Biochemist: What surface does this minibinder cover on its target, a DUF4488 domain-containing protein from Flavobacteriaceae?

Target: MRNIYILFLLTFLSVPLSAQNSLVHIPASKTLVGIWKQTGVTNPRTGEIMDVKSGNYKVINADGTYYTFITWGIENPSKDTGIGQYGTYKVTSENTLVENIVQHTVNPMLNGKNSILKFELIDDNTLMMAWSPNTINWVKERWTRLPLSM

Starting binder: MSDDERVEELYARILALLGEAAQYAGDDPEAFKRHAFRIFLRIFVRFFRGTDLTPDQMRRVYRKFAEDFGVDPEENAEEVERALREAEREKR

Backbone model:
């Protein structure tokens, strides 16, 4: 018998052990999955989208979970950053999803509630979301995919 | 950054965070305004505690909210003043 098991051991040892620790490239694709920065909100005076630097970020995961975080620090965002909300989501149509809000740190009355959201991917990196206080009137927000590096 | 630019920037940040957080299950506009003010105040105080903006600058932020949401600024003025005084004591 040839020393085939030694060759397999050497091959196994040469496999990069850091493969599971490598940064994952998240492709710019037509999918909700990603890390999104809130970049636009409806101006209540005009009804038009205005640009903002809100410090609000949303992470949508492939496993059906999501969370947001907020950089509260005006001069130093790293000093005061915390979870805004987290929960699960389910896409219910081509342009509709439902979030089950496990916890909302800004408005705890939403804990355990469902939120119906409309969405549209304008392009690979631009997501329009809309929420409604009454399922009749819809308030739009613009979210921009973070340009992640590897 | 000028004082006016800082006020405008903070107000815009508050509007952005207020969005989905101010959800109200109903179609009564007056109930929505009261709920939106309640959530606005929580965000407003959180920012005041973590910034060097003055109470006068914060009062200008509140007046922008009141104007844009059609809220009589005097109706909630005592609650806003109480919240500012309490948050200012906590900063010291």

Structural biologist: Mostly strands and their adjoining loops, including the target's Val52, Trp72, Ile74, Val106 and Trp131. Every structure and effect here is predicted, and none rests on binding measurements. Each mutant is compared with the template, the best binder so far.

Biochemist: What does p.Ile43Trp do in the binder's second helix?

Structural biologist: It is expected to reduce affinity sharply. Isoleucine rests against the target's Trp72 and Val106. Tryptophan also reaches Ile70, but the binder shifts and its Leu17 loses Trp72, suggesting too much bulk.

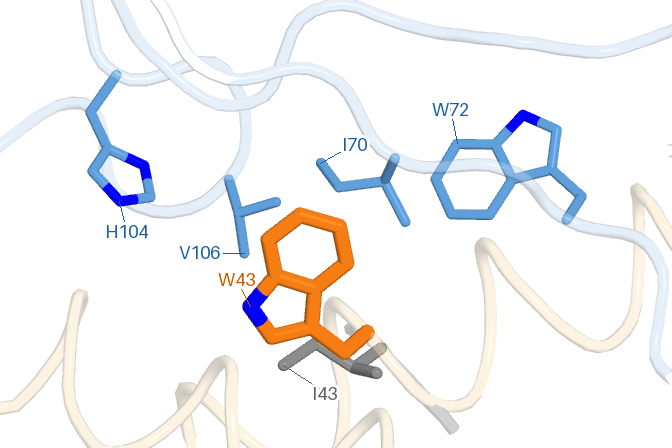
The p.Ile43Trp site with target Ile70, Trp72 and Val106, showing the old side chain gray, the new one orange and target residues blue. These views use one predicted model apiece and draw its polar contacts as dashes; the text follows the consensus of the predictions, so the two can differ.

Biochemist: And p.Ile39Trp, a turn earlier?

Structural biologist: That is predicted to be harmful. Isoleucine meets target Asn107, and tryptophan adds His104 and Val106. However, the binder moves and its Ala21 loses a backbone hydrogen bond to Asn107, so the ring probably crowds this loop.

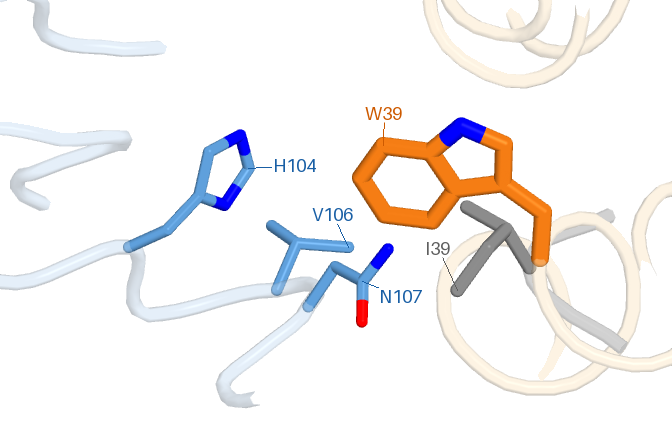
The p.Ile39Trp site with target His104, Val106 and Asn107.

Biochemist: What about p.Glu20Arg, in the first helix?

Structural biologist: It is expected to enhance affinity. Glutamate hydrogen-bonds to target Gln85 but sits near the similarly charged Glu99. Arginine forms a salt bridge with Glu99 and lies against the target's Leu117, Trp131 and Glu141, apparently outweighing repulsion from its Lys58. This becomes the template.

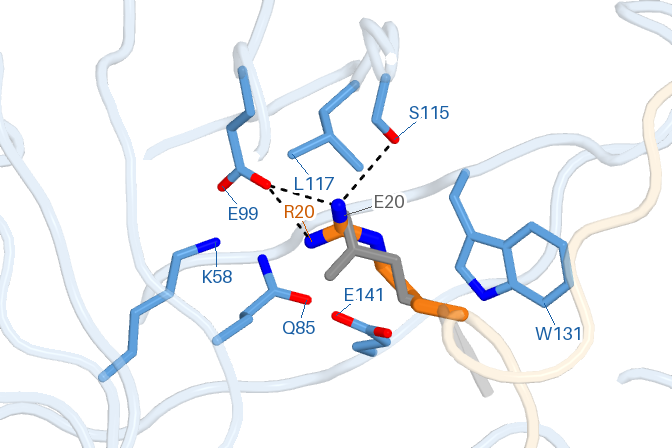
The p.Glu20Arg site with target Lys58, Glu99, Trp131 and Glu141.

Biochemist: How does p.Gln23Asn fare, in the following loop?

Structural biologist: It is predicted to be harmless, with no gain to carry forward. Glutamine only grazes target residues such as Leu110 and Trp131, so shortening it likely sacrifices little. Asparagine settles against target Pro133.

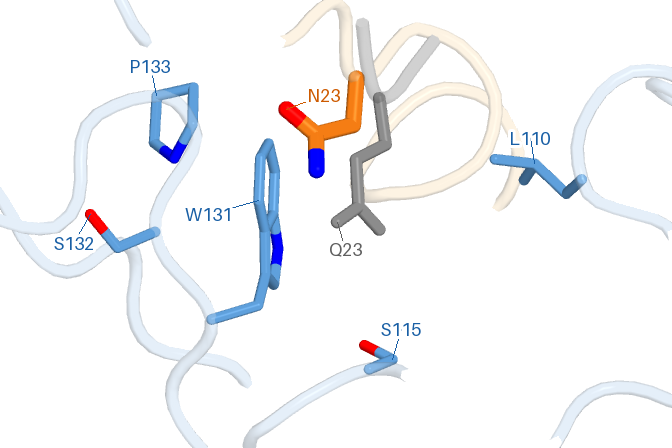
The p.Gln23Asn site with target Leu110, Trp131 and Pro133.

Biochemist: What happens with p.Arg20Leu + p.Arg46Tyr?

Structural biologist: Affinity is expected to fall steeply. Leu20 makes a backbone hydrogen bond to target His104 but cannot bridge to Glu99. In the second helix, Tyr46 keeps arginine's contact with target Trp72 but loses the salt bridge to Asp80. Either loss could contribute.

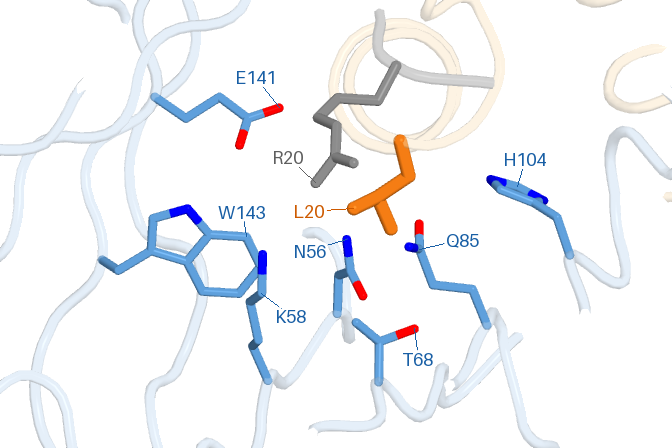
The p.Arg20Leu site with target Lys58, His104 and Glu141.

Biochemist: And p.Arg20Leu + p.Arg46Ser?

Structural biologist: This too is predicted to be very harmful. Leu20 touches target Glu141 and Ser46 touches target Trp72, but both salt bridges disappear and the binder shifts. With a large or small replacement at 46 faring similarly, lost charge is a plausible common cause.

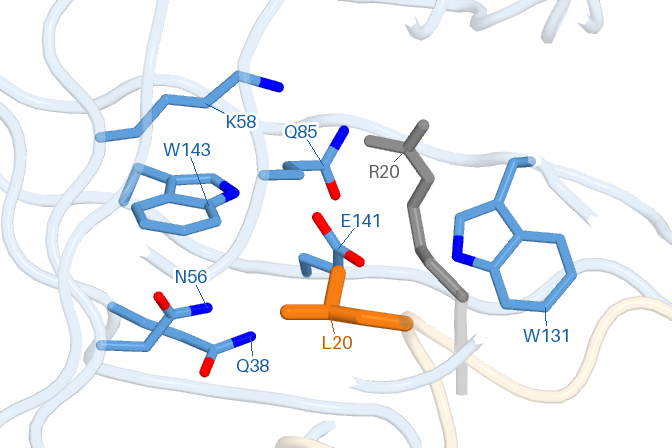
The p.Arg20Leu site with target Lys58, Trp131 and Glu141.

Biochemist: What of p.Ile43Trp + p.Arg46Tyr?

Structural biologist: A large reduction in affinity is expected. Trp43 again reaches target Ile70 while binder Leu17 loses Trp72, and Tyr46 gives up target Asp80. The tryptophan may suffice to explain it, given its effect alone.

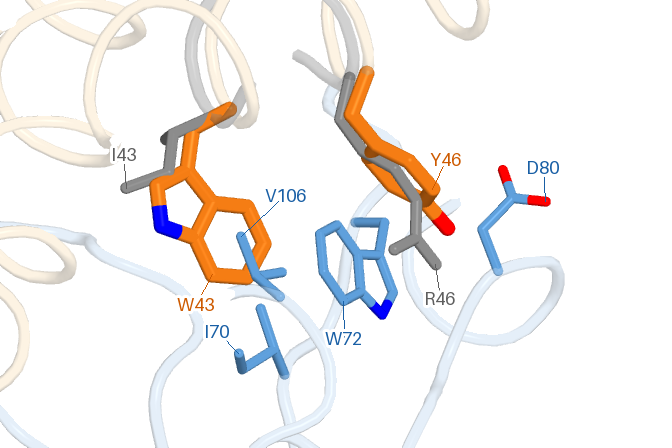
The p.Ile43Trp + p.Arg46Tyr sites with target Ile70, Trp72, Asp80 and Val106.

Biochemist: Does p.Arg42Ile, in the same helix, change anything?

Structural biologist: Expected affinity is about the same, and the template stays. Arginine hydrogen-bonds to the backbone of target Val106, which isoleucine merely brushes. That bond seems dispensable, or is offset by new contacts along the binder's first helix.

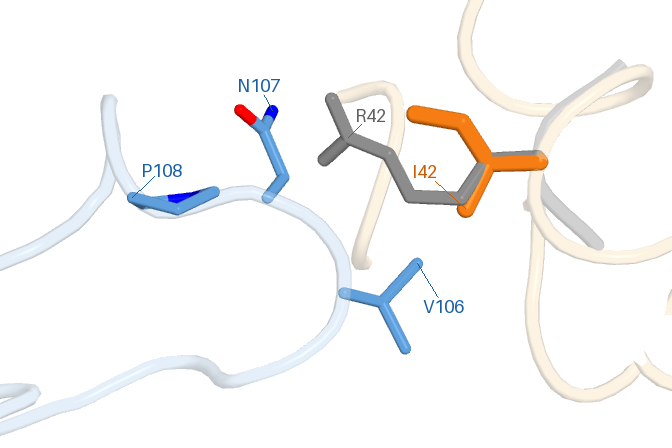
The p.Arg42Ile site with target Val106, Asn107 and Pro108.

Biochemist: What comes of p.Ala16Gly + p.Phe69Tyr?

Structural biologist: The pair is predicted to be helpful and joins the template. In the first helix, glycine loosens alanine's contact with target Val41. In the third, tyrosine meets target Pro44, where phenylalanine has no steady partner. Glycine may let the helix settle differently, and aromatic rings suit proline, but their contributions cannot be separated.

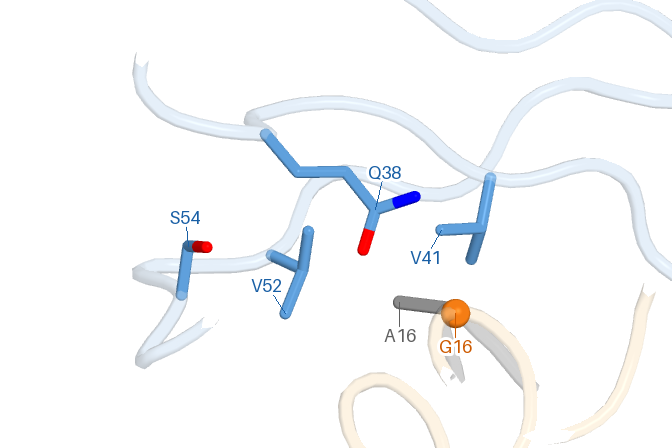
The p.Ala16Gly site with target Gln38, Val41 and Val52.

Biochemist: And the neighbouring p.Asp68Asn?

Structural biologist: It is expected to reduce affinity. Aspartate hydrogen-bonds to target Asn43 and forms a salt bridge with Arg45. Asparagine still touches the target's Pro44 and Arg45, but loses Asn43 and offers Arg45 only a neutral hydrogen bond. The shape is similar, so charge probably matters.

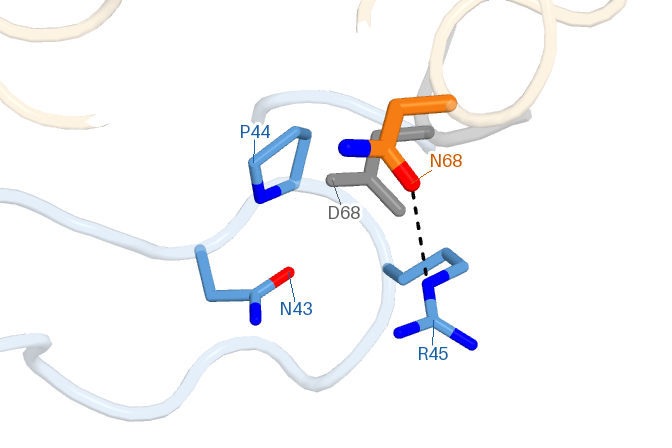
The p.Asp68Asn site with target Asn43, Pro44 and Arg45.

Biochemist: How about p.Arg13Thr + p.Glu67Tyr?

Structural biologist: Together they are predicted to be harmful. Arg13, in the first helix, stretches across the target's Val52, Ser54, Gly55 and Ile74 and hydrogen-bonds to its backbone; short threonine hardly reaches the surface. Tyr67 replaces a salt bridge to target Arg45 with simple packing. Both could be costly.

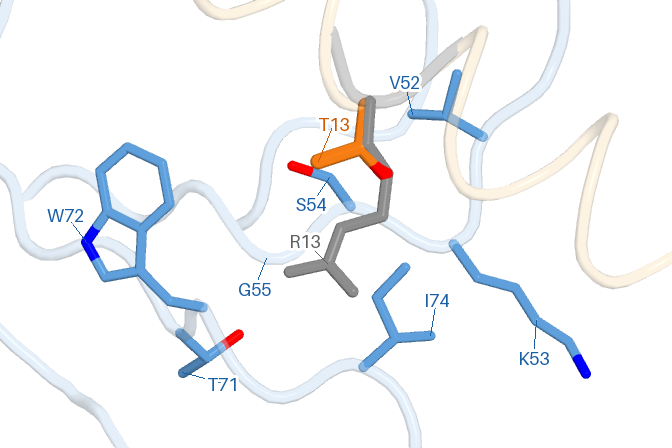
The p.Arg13Thr site with target Val52, Ser54, Gly55 and Ile74.

Biochemist: What does p.Gly19Ala + p.Phe47Tyr do?

Structural biologist: This mutant is expected to enhance affinity and becomes the template. Ala19, like glycine, only skims target Trp131, now also Val139. Tyr47, in the second helix, retains target Trp72 but loses Ile74. These contacts hardly explain the gain, though alanine may steady the first helix.

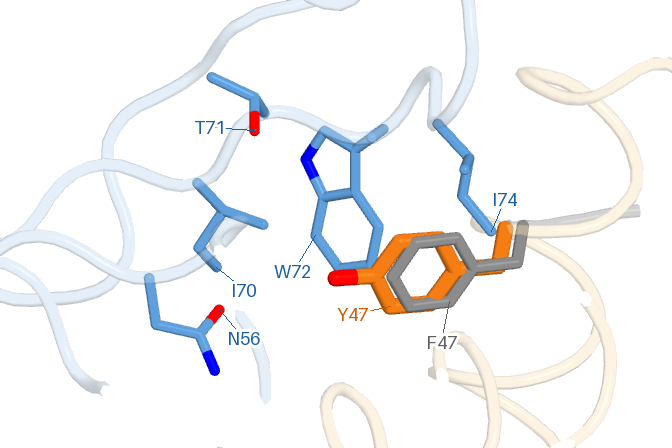
The p.Phe47Tyr site with target Ile70, Trp72 and Ile74.

Biochemist: And p.Leu15Gln + p.Gly16Ala?

Structural biologist: The combination is predicted to be harmful. Leucine touches the target's Pro44 and Met50; polar glutamine keeps only Met50. Ala16 gains target Val52 and a backbone hydrogen bond to Gln38, yet binder Glu9 loses its hold on target residues 52 to 54. Either substitution might be responsible.

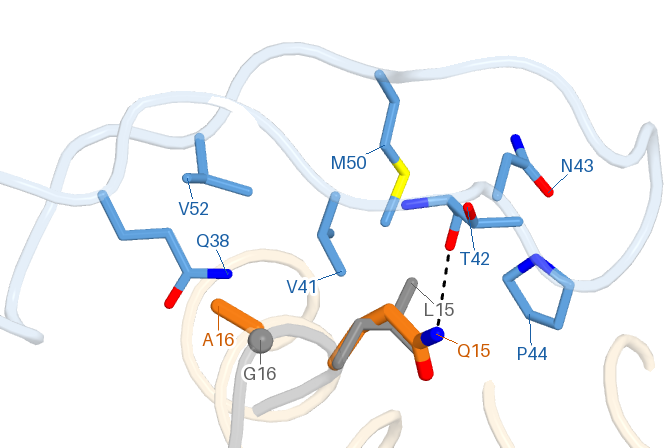
The p.Leu15Gln + p.Gly16Ala sites with target Gln38, Pro44, Met50 and Val52.

Biochemist: What about p.Leu15Gln + p.Leu17Ile?

Structural biologist: Reduced affinity is expected here too. Gln15 again loses target Pro44, and binder Glu9 again lets go. Ile17 keeps the target's Ile70 and Trp72 while trading Asn56 for Val106. The shared glutamine may suit its nonpolar surroundings poorly, though it is never tested alone.

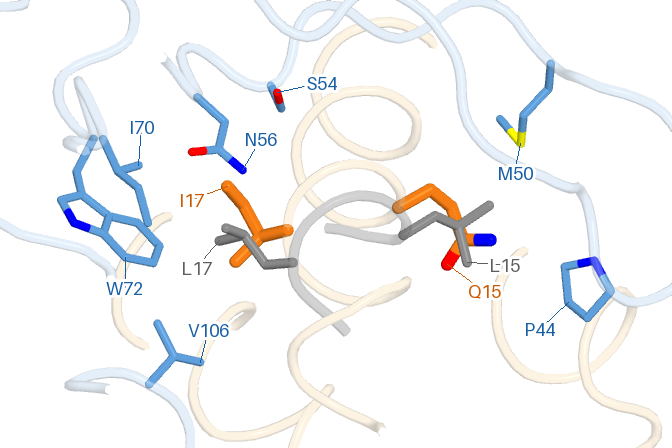
The p.Leu15Gln + p.Leu17Ile sites with target Pro44, Met50, Ile70 and Trp72.

Biochemist: How does p.Tyr47Lys fare?

Structural biologist: It is predicted to be strongly harmful. Lysine still touches target Trp72 and even hydrogen-bonds to its backbone, but binder Glu9 loses the target's Val52 and Lys53. A flexible, charged chain is probably a poor substitute for an aromatic ring beside tryptophan.

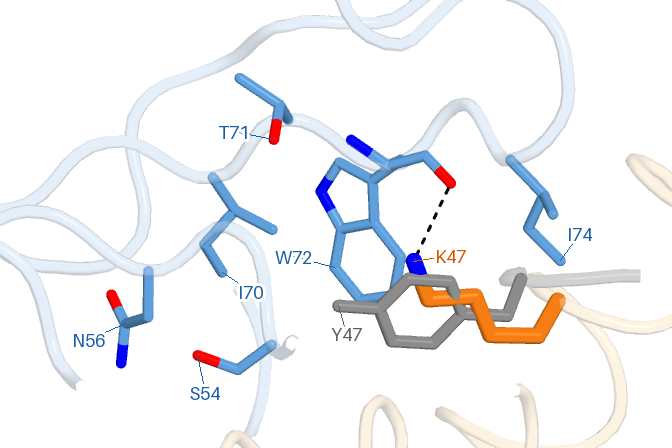
The p.Tyr47Lys site with target Ile70, Trp72 and Ile74.

Biochemist: And p.Leu15Ile + p.Arg46Gln?

Structural biologist: These are predicted to be harmless, leaving the template as it is. Ile15 keeps target Met50 and exchanges Pro44 for Val41, so nonpolar character may matter more than Pro44 itself. Gln46 keeps target Trp72 without the Asp80 salt bridge. That bridge looks expendable, which points toward Arg20 as the main loss in the earlier p.Arg20Leu mutants.

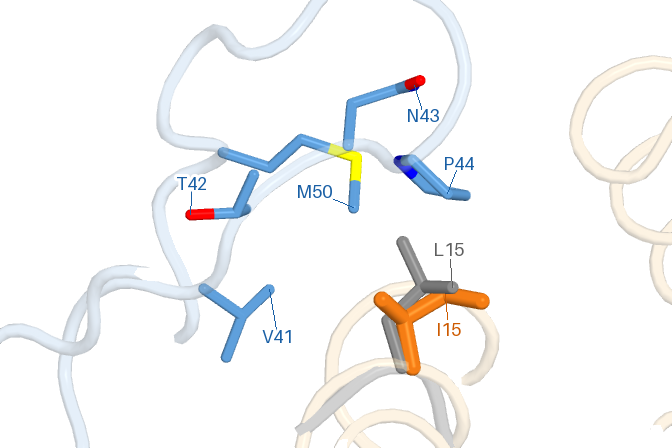
The p.Leu15Ile site with target Val41, Pro44 and Met50.

Biochemist: What does p.Thr51Ser do, in the loop after the second helix?

Structural biologist: No real change in affinity is expected, and it is not retained. Both side chains contact target Ile74, so threonine's methyl group seems unnecessary.

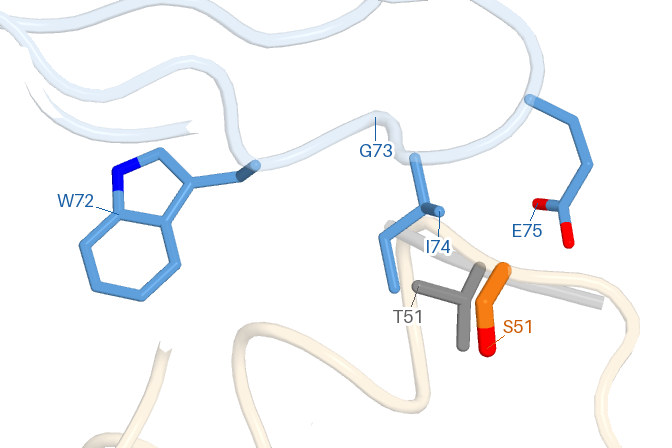
The p.Thr51Ser site with target Trp72, Ile74 and Glu75.

Biochemist: And p.Ala12Trp + p.Thr51Ser?

Structural biologist: That is expected to reduce affinity. In the first helix, tryptophan adds target Met50 to alanine's contact with Val52, but binder Glu9 loses its backbone hydrogen bonds to the target. Ser51 now scarcely reaches target Ile74. Since serine alone is tolerated, tryptophan's bulk is the likelier cause.

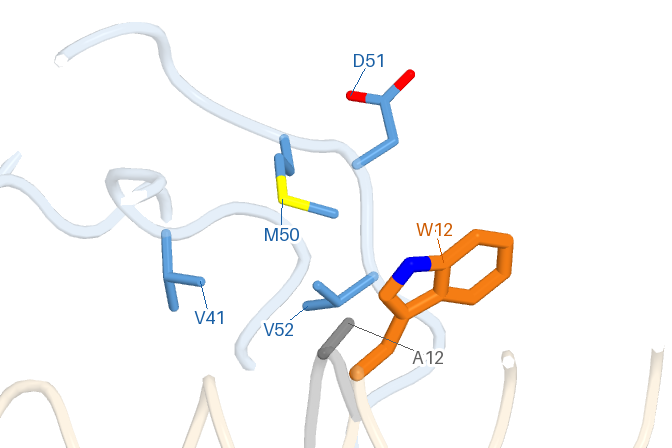
The p.Ala12Trp site with target Val41, Met50 and Val52.

Biochemist: Which design is best overall?

Structural biologist: The one carrying p.Ala16Gly + p.Gly19Ala + p.Glu20Arg + p.Phe47Tyr + p.Phe69Tyr. It is expected to have much higher affinity than the starting binder, and its interface is confidently predicted.

Final binder: MSDDERVEELYARILGLLARAAQYAGDDPEAFKRHAFRIFLRIFVRYFRGTDLTPDQMRRVYRKFAEDYGVDPEENAEEVERALREAEREKR

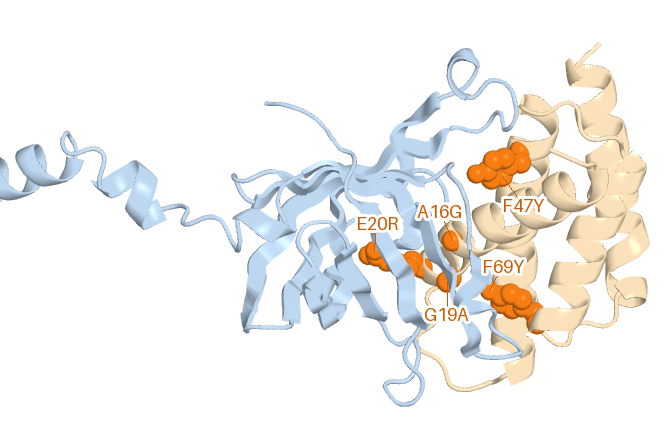
The final complex, with the target pale blue, the binder pale orange and side chains that differ from the start as orange spheres.

Biochemist: So what does this target want from a binder?

Structural biologist: The predictions favor complementary charges: binder Arg20 facing target Glu99, and binder Asp68 facing target Arg45. Around the target's Trp72 and Val106, they favor moderately sized hydrophobic residues at binder positions 17, 39 and 43, and an aromatic ring at 47.

The binder's first helix appears to need a small residue at 12, a long arginine at 13 and a nonpolar one at 15, with Glu9 reaching the target backbone. Gly16 with Tyr69, and Ala19 with Tyr47, are supported only as pairs. Binder positions 23, 42, 46 and 51 tolerate some change.

The predictions argue against lysine at 47, removing the charge at 20 or 68, and tryptophan at 12, 39 or 43, where added contacts come with losses elsewhere.